# A helical minibinder against a Phytophthora bZIP transcription factor

The surface this binder covers lies toward the target's C-terminal end, where helices bearing both hydrophobic and acidic side chains adjoin a pair of strands. The target is a bZIP transcription factor from Phytophthora megakarya, possibly a single domain of it, and the 94-residue minibinder meets it mainly with its first two helices. All structures and binding outcomes here come from computation, not measurement.

Target sequence: MNAPIDLTSLSWKQYNADLSGSALPEPTCWSVAVEYFRLFRNGFRESVPSSNNTEMIDSNTQIDFLRAVMASDVVYDSVVGVRALVRNWQRVTATHPDIDIRLVRLEKGSEASVVAIVKGLTTISENTVKYAFPHLVEGNYFSPLAQRLLGRQLEVDGVLQMTWDDKLGRVVNLQFQASMMTAMFRILGSLEDVASVFESAYMDPECRALAH

Starting binder: MRRERRELSHREYIRLIKAILRALPSAEEALLDFVVRAEEASMSGSEAEVEVVLDPAGAERVRDFVESAGDATLTLDYDERGRVILEYTSSRRR

Predicted structure:
């Protein structure tokens, strides 16, 4: 019954007009990076019926932002396009429903880029294991290794490099790296166990969901 | 002397870690240090390296992974004497 998500380009002027009565300045890579992590701090917000909290960021705002600041052919590691970027955020959020990605600092990167230093926090849930580590689950049975993970907090350091095209006034490339194995070692204390967790994972180190 | 350099996928890297640990359990500390440093290097745009020396049986198991090709930023060098060198180079090196 839901209408298809409109992912066509949106000008910054149109995006800005919908937010308030006063014009915001033209975006920069820096301001886009700040706003990106503000809007996606808790992942992608699927439409949640009957939420009466107008203070929450909704998926329409998140989508409109991407339409306004991303090139239509934006590259996100190995994937191209705004639709693919949205699908990746949906997958991340399904895997980590409680995700909390905090922007620690921004740094100026090489030529027309910004490097965002972030820290991600999530509690490993049944969804986390089922979607990212399906080899640790058979039917509804969670292996002993999976049971050691459930309920544990995963704290991951990460870096996003965001590359800007001054002519387009849009982001053209996103690259993300995260300390997933280091974070997992803090939980498990054994490199062999860490390797067993990642041996057949549907999560790669680059923004971090593989197709099932 | 034979020496091969191969790029590894993430899956190959994980299986290689397990193979090395099974061949030489005492390598865990060095491999863990490499894993941590490689992740730090990926985030800072730098590099990391570790060398492990295996017995001949361990070296054979490692050589079995050499067939893979990929877009990995990890490389494996090995020789018939059982030396294995893992090297990480960030694609963000600048």
């Amino acid at each position: 019954m839901n209408a298809p998500i409109d992912l066509t380009s949106l000008s910054w002027k149109q995006y800005n007009a919908d937010l308030s009565g006063s014009a915001l300045p033209e975006p920069t890579c820096w301001s886009v990076a700040v706003e990106y992590f503000r809007l996606f701090r808790n992942g992608f917000r699927e439409s949640v019926p009957s939420s009466n909290n107008t203070e929450m960021i909704d998926s329409n705002t998140q989508i409109d932002f991407l339409r306004a600041v991303m090139a239509s052919d934006v590259v996100y590691d190995s994937v191209v396009g705004v639709r693919a970027l949205v699908r990746n955020w949906q997958r991340v959020t399904a895997t980590h429903p409680d995700i909390d990605i905090r922007l620690v600092r921004l740094e100026k990167g090489s030529e027309a880029s910004v490097v965002a230093i972030v820290k991600g926090l999530t509690t490993i849930s049944e969804n986390t294991v089922k979607y990212a580590f399906p080899h640790l689950v058979e039917g509804n049975y969670f292996s002993p290794l999976a049971q050691r993970l459930l309920g544990r907090q995963l704290e991951v350091d990460g870096v996003l490099q965001m590359t800007w095209d001054d002519k387009l006034g849009r982001v053209v490339n996103l690259q993300f790296q995260a300390s997933m194995m280091t974070a997992m070692f803090r939980i498990l204390g054994s490199l062999e166990d860490v390797a067993s967790v990642f041996e057949s994972a549907y999560m790669d180190p680059e923004c971090r969901a593989l197709a099932h | 002397m034979r020496r091969e350099r191969r790029e590894l996928s993430h899956r190959e890297y994980i299986r290689l870690i397990k193979a090395i640990l099974r061949a030489l359990p005492s390598a865990e500390e060095a491999l863990l240090d490499f894993v941590v440093r490689a992740e730090e290097a990926s985030m800072s745009g730098s590099e990391a390296e570790v060398e492990v020396v295996l017995d001949p049986a361990g070296a054979e198991r490692v050589r079995d992974f050499v067939e893979s090709a990929g877009d990995a930023t990890l490389t494996l060098d090995y020789d018939e004497r059982g030396r294995v060198i893992l090297e990480y180079t960030s694609s963000r090196r600048r």

Residues cited with numbers above 100 belong to the target, and the rest to the binder. Each round applies a pair of replacements to the current lead, initially the starting design.

## Round 1: L32K and E39K

Carrying L32K and E39K, the binder is predicted to attach much less firmly. In helix 2 of the lead, L32 rests on the target's F185, while E39 hydrogen-bonds to the backbone of M180, M181 and T182, and to the T182 side chain. The variant has no reliable bound structure. Lysine cannot accept hydrogen bonds as a carboxylate does, and it brings charge to a hydrophobic contact at 32, so either replacement could be responsible.

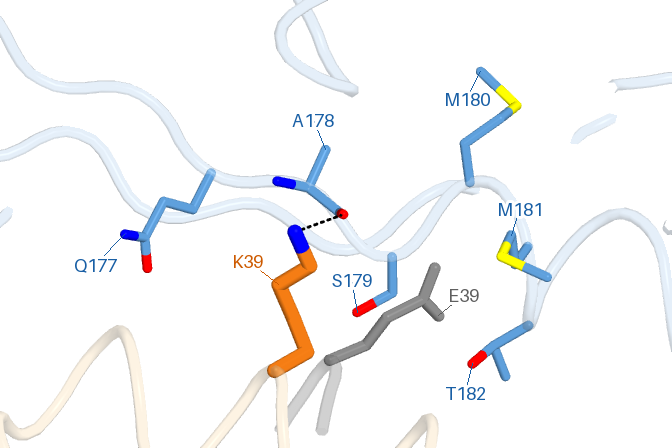
E39K beside target residues Q177 to T182, with the old side chain gray, the new one orange and the target's residues blue. In every panel, a dashed line is a polar contact in that particular model; the text goes by what most predictions agree on, which may be fewer bonds.

## Round 2: I14E and E28H

According to the structural model, I14E with E28H sharply decreases binding. I14, in helix 1, normally sits against the target's M181, A195, F198 and E199, and E28, in helix 2, hydrogen-bonds to the backbone of L191. No dependable placement emerges. Glutamate at 14 would put negative charge among nonpolar groups and near E199, while histidine may not reproduce the backbone bond.

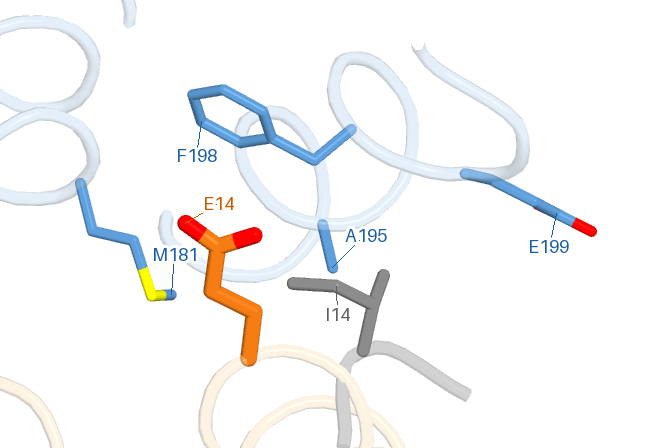
I14E with target residues M181, A195, F198 and E199.

## Round 3: L21F and E39Y

The L21F/E39Y variant is predicted to perform far worse than the current lead, and its position on the target is uncertain. L21, in helix 1, ordinarily lies against the target's L191 and E192, where phenylalanine could be too bulky. Tyrosine at 39 removes the carboxylate that holds the M180 to T182 backbone, as lysine did in round 1.

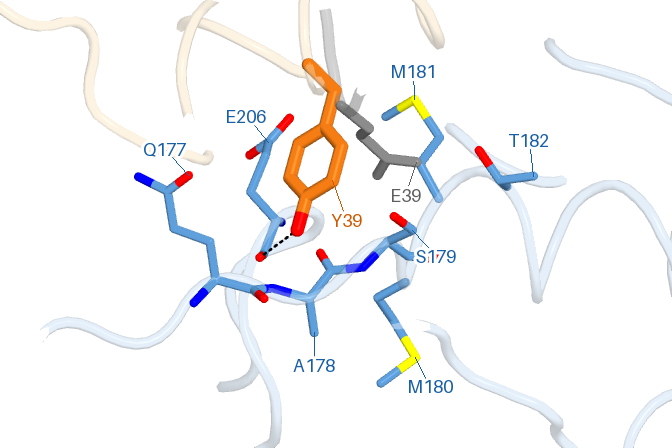
E39Y with target residues Q177 to T182 and E206.

## Round 4: K18N and L21V

In the prediction, K18N with L21V makes for a much worse binder. K18, in helix 1, forms a salt bridge with the target's E199 and a hydrogen bond to S196. Asparagine still touches A195 and hydrogen-bonds to E199, but loses both the charge pairing and the S196 bond. V21 keeps leucine's partners, L191 and E192. The lost lysine interactions are a plausible cause, though the smaller valine may contribute.

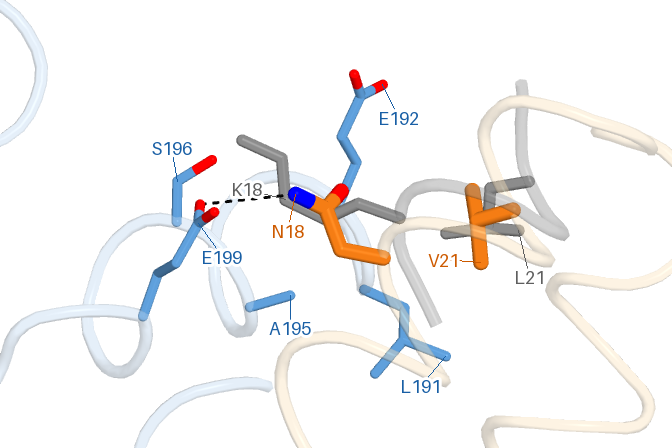
K18N and L21V with target residues L191, E192, A195, S196 and E199.

## Round 5: K18E and L31E

With K18E and L31E, the binder is expected to attach far less firmly. The model cannot settle on a complex. Reversing the charge at 18 would turn attraction to the target's E199 into repulsion. L31, in helix 2, only grazes L191, but glutamate there would add another acid beside a hydrophobic side chain.

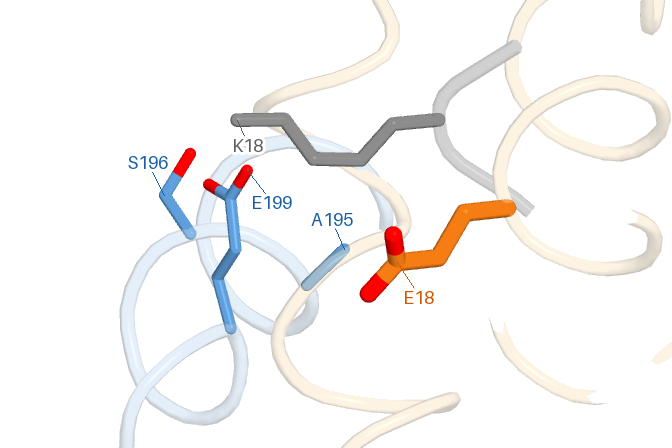
K18E, with the variant laid onto the earlier design's pose, near target residues A195, S196 and E199.

## Round 6: I14H and V35L

The structural model has I14H with V35L greatly decreasing binding. H14 keeps isoleucine's neighbors, and L35, in helix 2, touches the target's M181 as valine did. Elsewhere, the binder's M43 loses Q177 and R92 gains Q175. These small shifts do not explain so large a drop. Histidine may be too polar for its site, or leucine may fit poorly against M181.

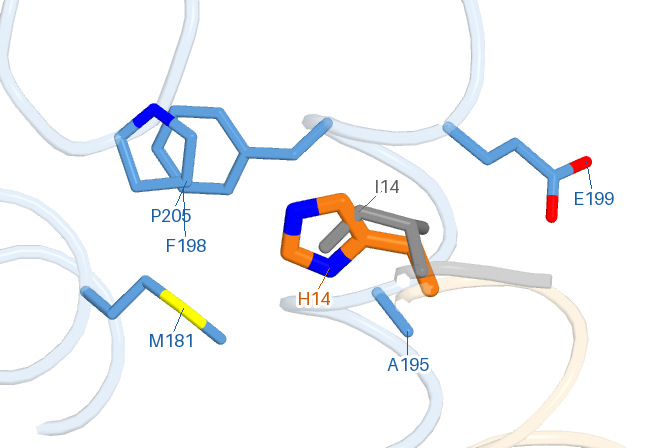
I14H with target residues M181, A195, F198, E199 and P205.

## Round 7: V35L and M43L

Against the target, the V35L/M43L variant is computed to fall far below the current lead. M43, in helix 2, spreads across the target's D157, G158, V159 and Q177, whereas leucine reaches only V159. L35 still meets M181, but E39 loses its packing there and its bond to the M180 backbone. Methionine's flexible reach may suit the strands, although V35L, shared with round 6, is also suspect.

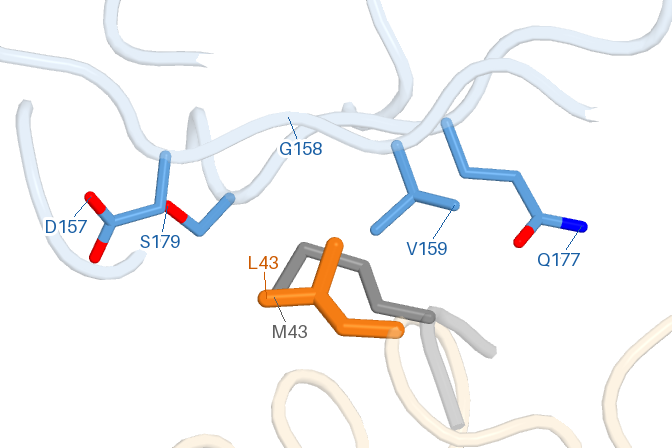
M43L with target residues D157, G158, V159, Q177 and S179.

## Round 8: I14L and K18F

Together, I14L and K18F make for a far poorer predicted binder, with no trustworthy bound arrangement. Leucine keeps position 14 hydrophobic but changes its branching against the target's M181 and F198. Phenylalanine at 18 can supply neither the E199 salt bridge nor the S196 hydrogen bond. That seems the larger chemical loss, but the pairing leaves leucine's own effect unknown.

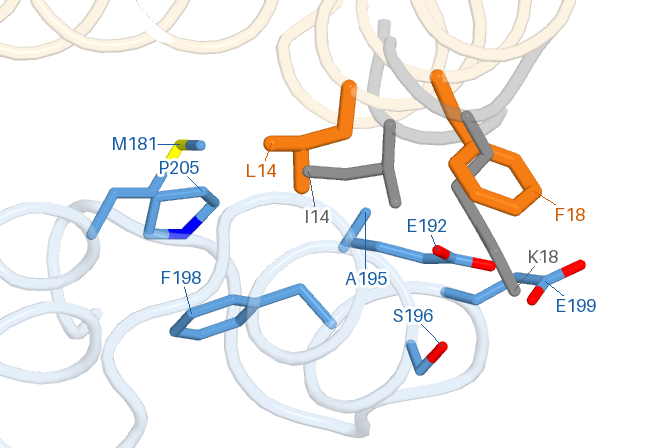
I14L and K18F with target residues including M181, A195, S196, F198 and E199.

## Round 9: E28Y and E39Y

Bearing E28Y and E39Y, the binder should, by the model, hold on much less firmly. Its placement is again unresolved. Both glutamates bond to the target's backbone in the lead, E28 at L191 and E39 at M180 through T182. A carboxylate suits exposed backbone NH groups, and a bulky ring with one hydroxyl is probably a poor substitute.

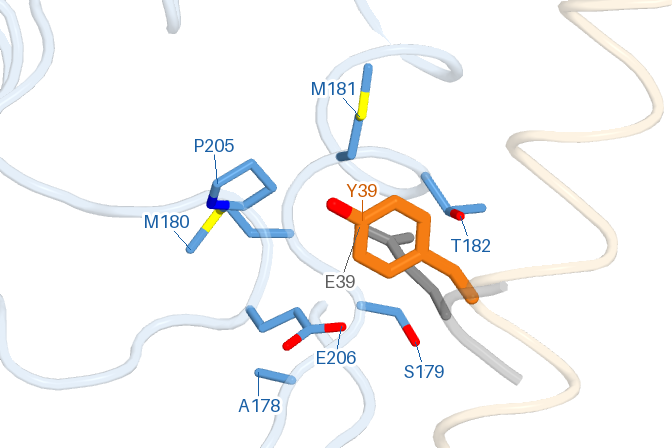
E39Y with target residues A178 to T182, P205 and E206.

## Round 10: L21N and S42N

According to the model, L21N with S42N decreases binding, clearly though less severely than the earlier pairs. N21 hardly reaches the target's L191 and E192, which leucine covered. In helix 2, N42 packs against Q177, which serine only brushed, and adds a hydrogen bond to E206. That gain apparently fails to offset the lost hydrophobic packing at 21.

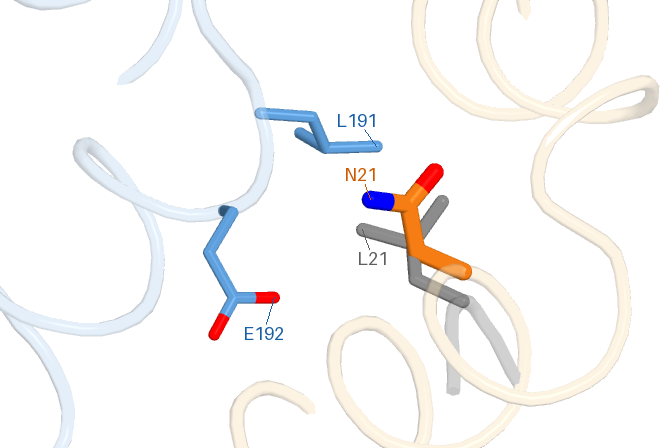
L21N with target residues L191 and E192.

## Round 11: Y13H and I14F

The Y13H/I14F variant is predicted to perform better than the current lead. In helix 1, Y13 makes only a glancing contact with the target's M181, and H13 makes no lasting contact. F14 keeps isoleucine's partners, M181, A195, F198 and E199, and its larger nonpolar surface may fill the site better, though neither replacement is tested alone. The gain comes despite the binder's H10 losing P205 and R92 losing its bond to Q161. Both replacements carry forward.

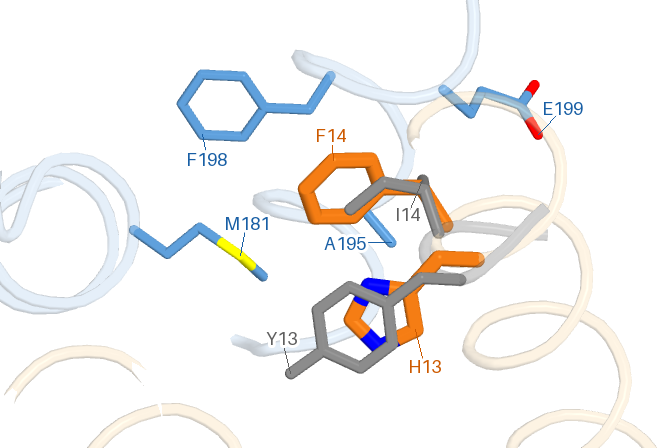
I14F and Y13H with target residues M181, A195, F198 and E199.

## Round 12: L32S and V35E

Added to the new lead, L32S and V35E make for a much worse binder in the model. S32 still touches the target's F185, and E35 reaches L191 as well as valine's partner, M181. Contact persists, but its chemistry changes: serine offers little nonpolar surface, and glutamate is probably costly to bury against hydrophobic side chains.

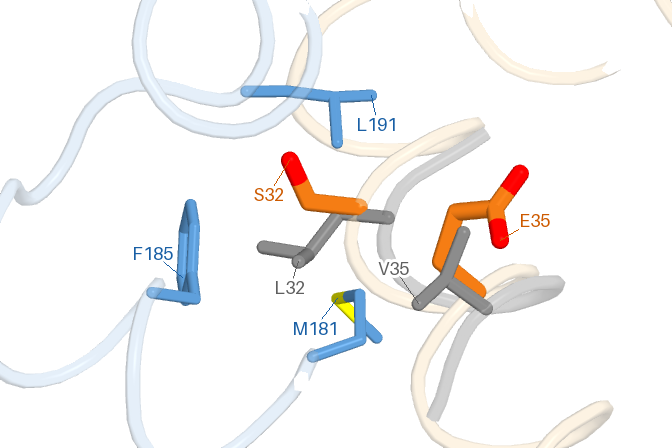
V35E and L32S with target residues M181, F185 and L191.

## Round 13: L21M and E39V

Carrying L21M and E39V, the binder is expected to attach much more weakly, and no credible complex forms. Methionine could plausibly preserve leucine's packing on the target's L191. Valine's side chain, however, cannot hydrogen-bond to the M180 to T182 segment. Every variant lacking E39 loses a well-defined placement, which suggests an anchoring role, although each also carries a second replacement.

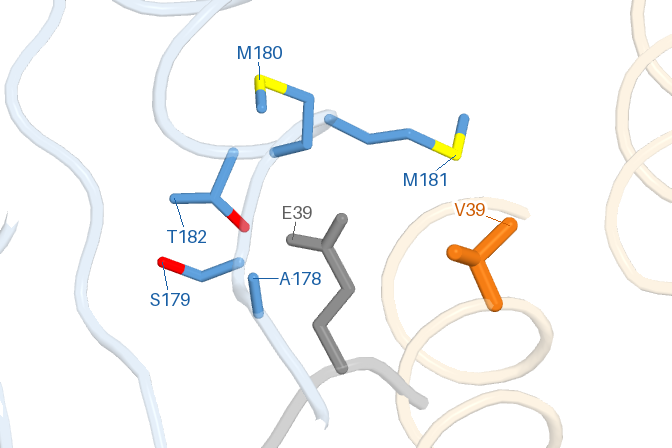
E39V, with the variant laid onto the earlier design's pose, near target residues A178 to T182.

## Round 14: K18T and M43Y

The structural model indicates that K18T with M43Y strongly decreases binding. T18 retains only the target's E192, giving up lysine's contacts with A195, S196 and E199. Y43 keeps only V159 from methionine's patch, and E39 again loses its M180 bond. The binder's R15 picks up a salt bridge to E199, apparently too little to compensate.

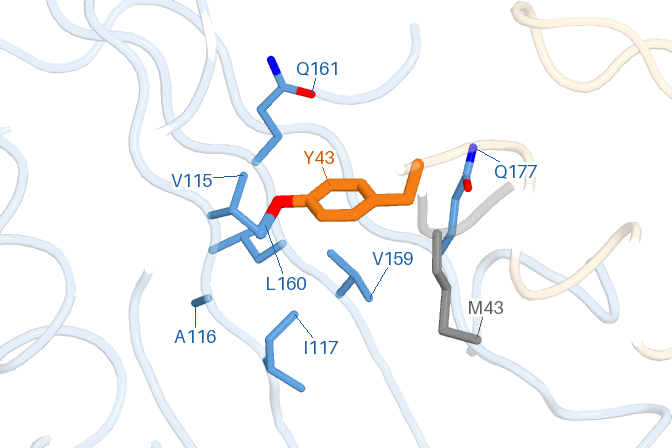
M43Y with target residues including V159, L160, Q161 and Q177.

## Round 15: F14M and S42A

Against the target, the F14M/S42A variant is computed to outperform the current lead. M14 occupies phenylalanine's site against the target's M181, A195, F198 and E199, and A42 rests on Q177 as serine does in this lead. The binder's H10 gains a hydrogen bond to the F198 backbone, and R15 pairs with E199, this time alongside K18. Flexible methionine may let helix 1 settle better, or alanine may stabilize helix 2, and their contributions cannot be separated. Both replacements are kept.

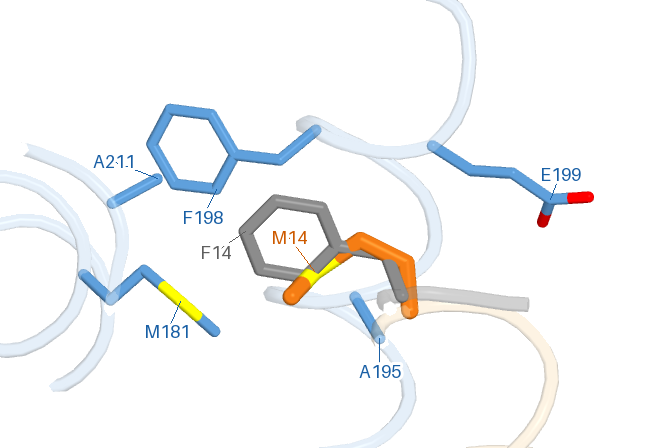
F14M with target residues M181, A195, F198, E199 and A211.

## The resulting design

The round 15 variant is the best overall, differing from the start by Y13H, I14M and S42A. Its predicted binding is far better than the starting design's, and its interface is modelled with confidence.

Final binder: MRRERRELSHREHMRLIKAILRALPSAEEALLDFVVRAEEAAMSGSEAEVEVVLDPAGAERVRDFVESAGDATLTLDYDERGRVILEYTSSRRR

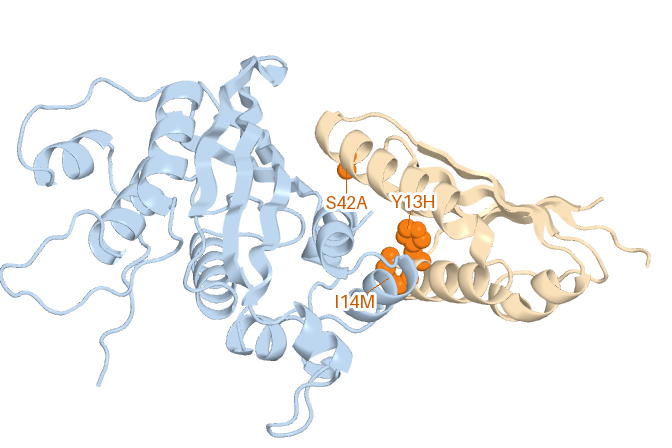
The whole final complex, with the target pale blue, the binder pale orange and side chains that differ from the start as orange spheres.

## What the predictions favor

The predictions favor nonpolar side chains over the target's M181, F185, L191, A195 and F198. Binder position 14 does best with methionine or phenylalanine, supported by I17, L21, L32 and V35, while M43 reaches across the strands and alanine is accommodated at 42.

Around this core, they favor glutamates at 39 and 28 to bond with the target's backbone at M180 to T182 and at L191. The target's acidic helix face suits positive charge: K18 and R15 pair with E199, and R22 with E192 in the final model.

They argue against replacing E39 or K18, putting polar or charged groups at 14, 21, 32 or 35, and assuming that hydrophobic residues are interchangeable at 35 or 43. Because every replacement comes paired, these preferences for individual positions remain inferences.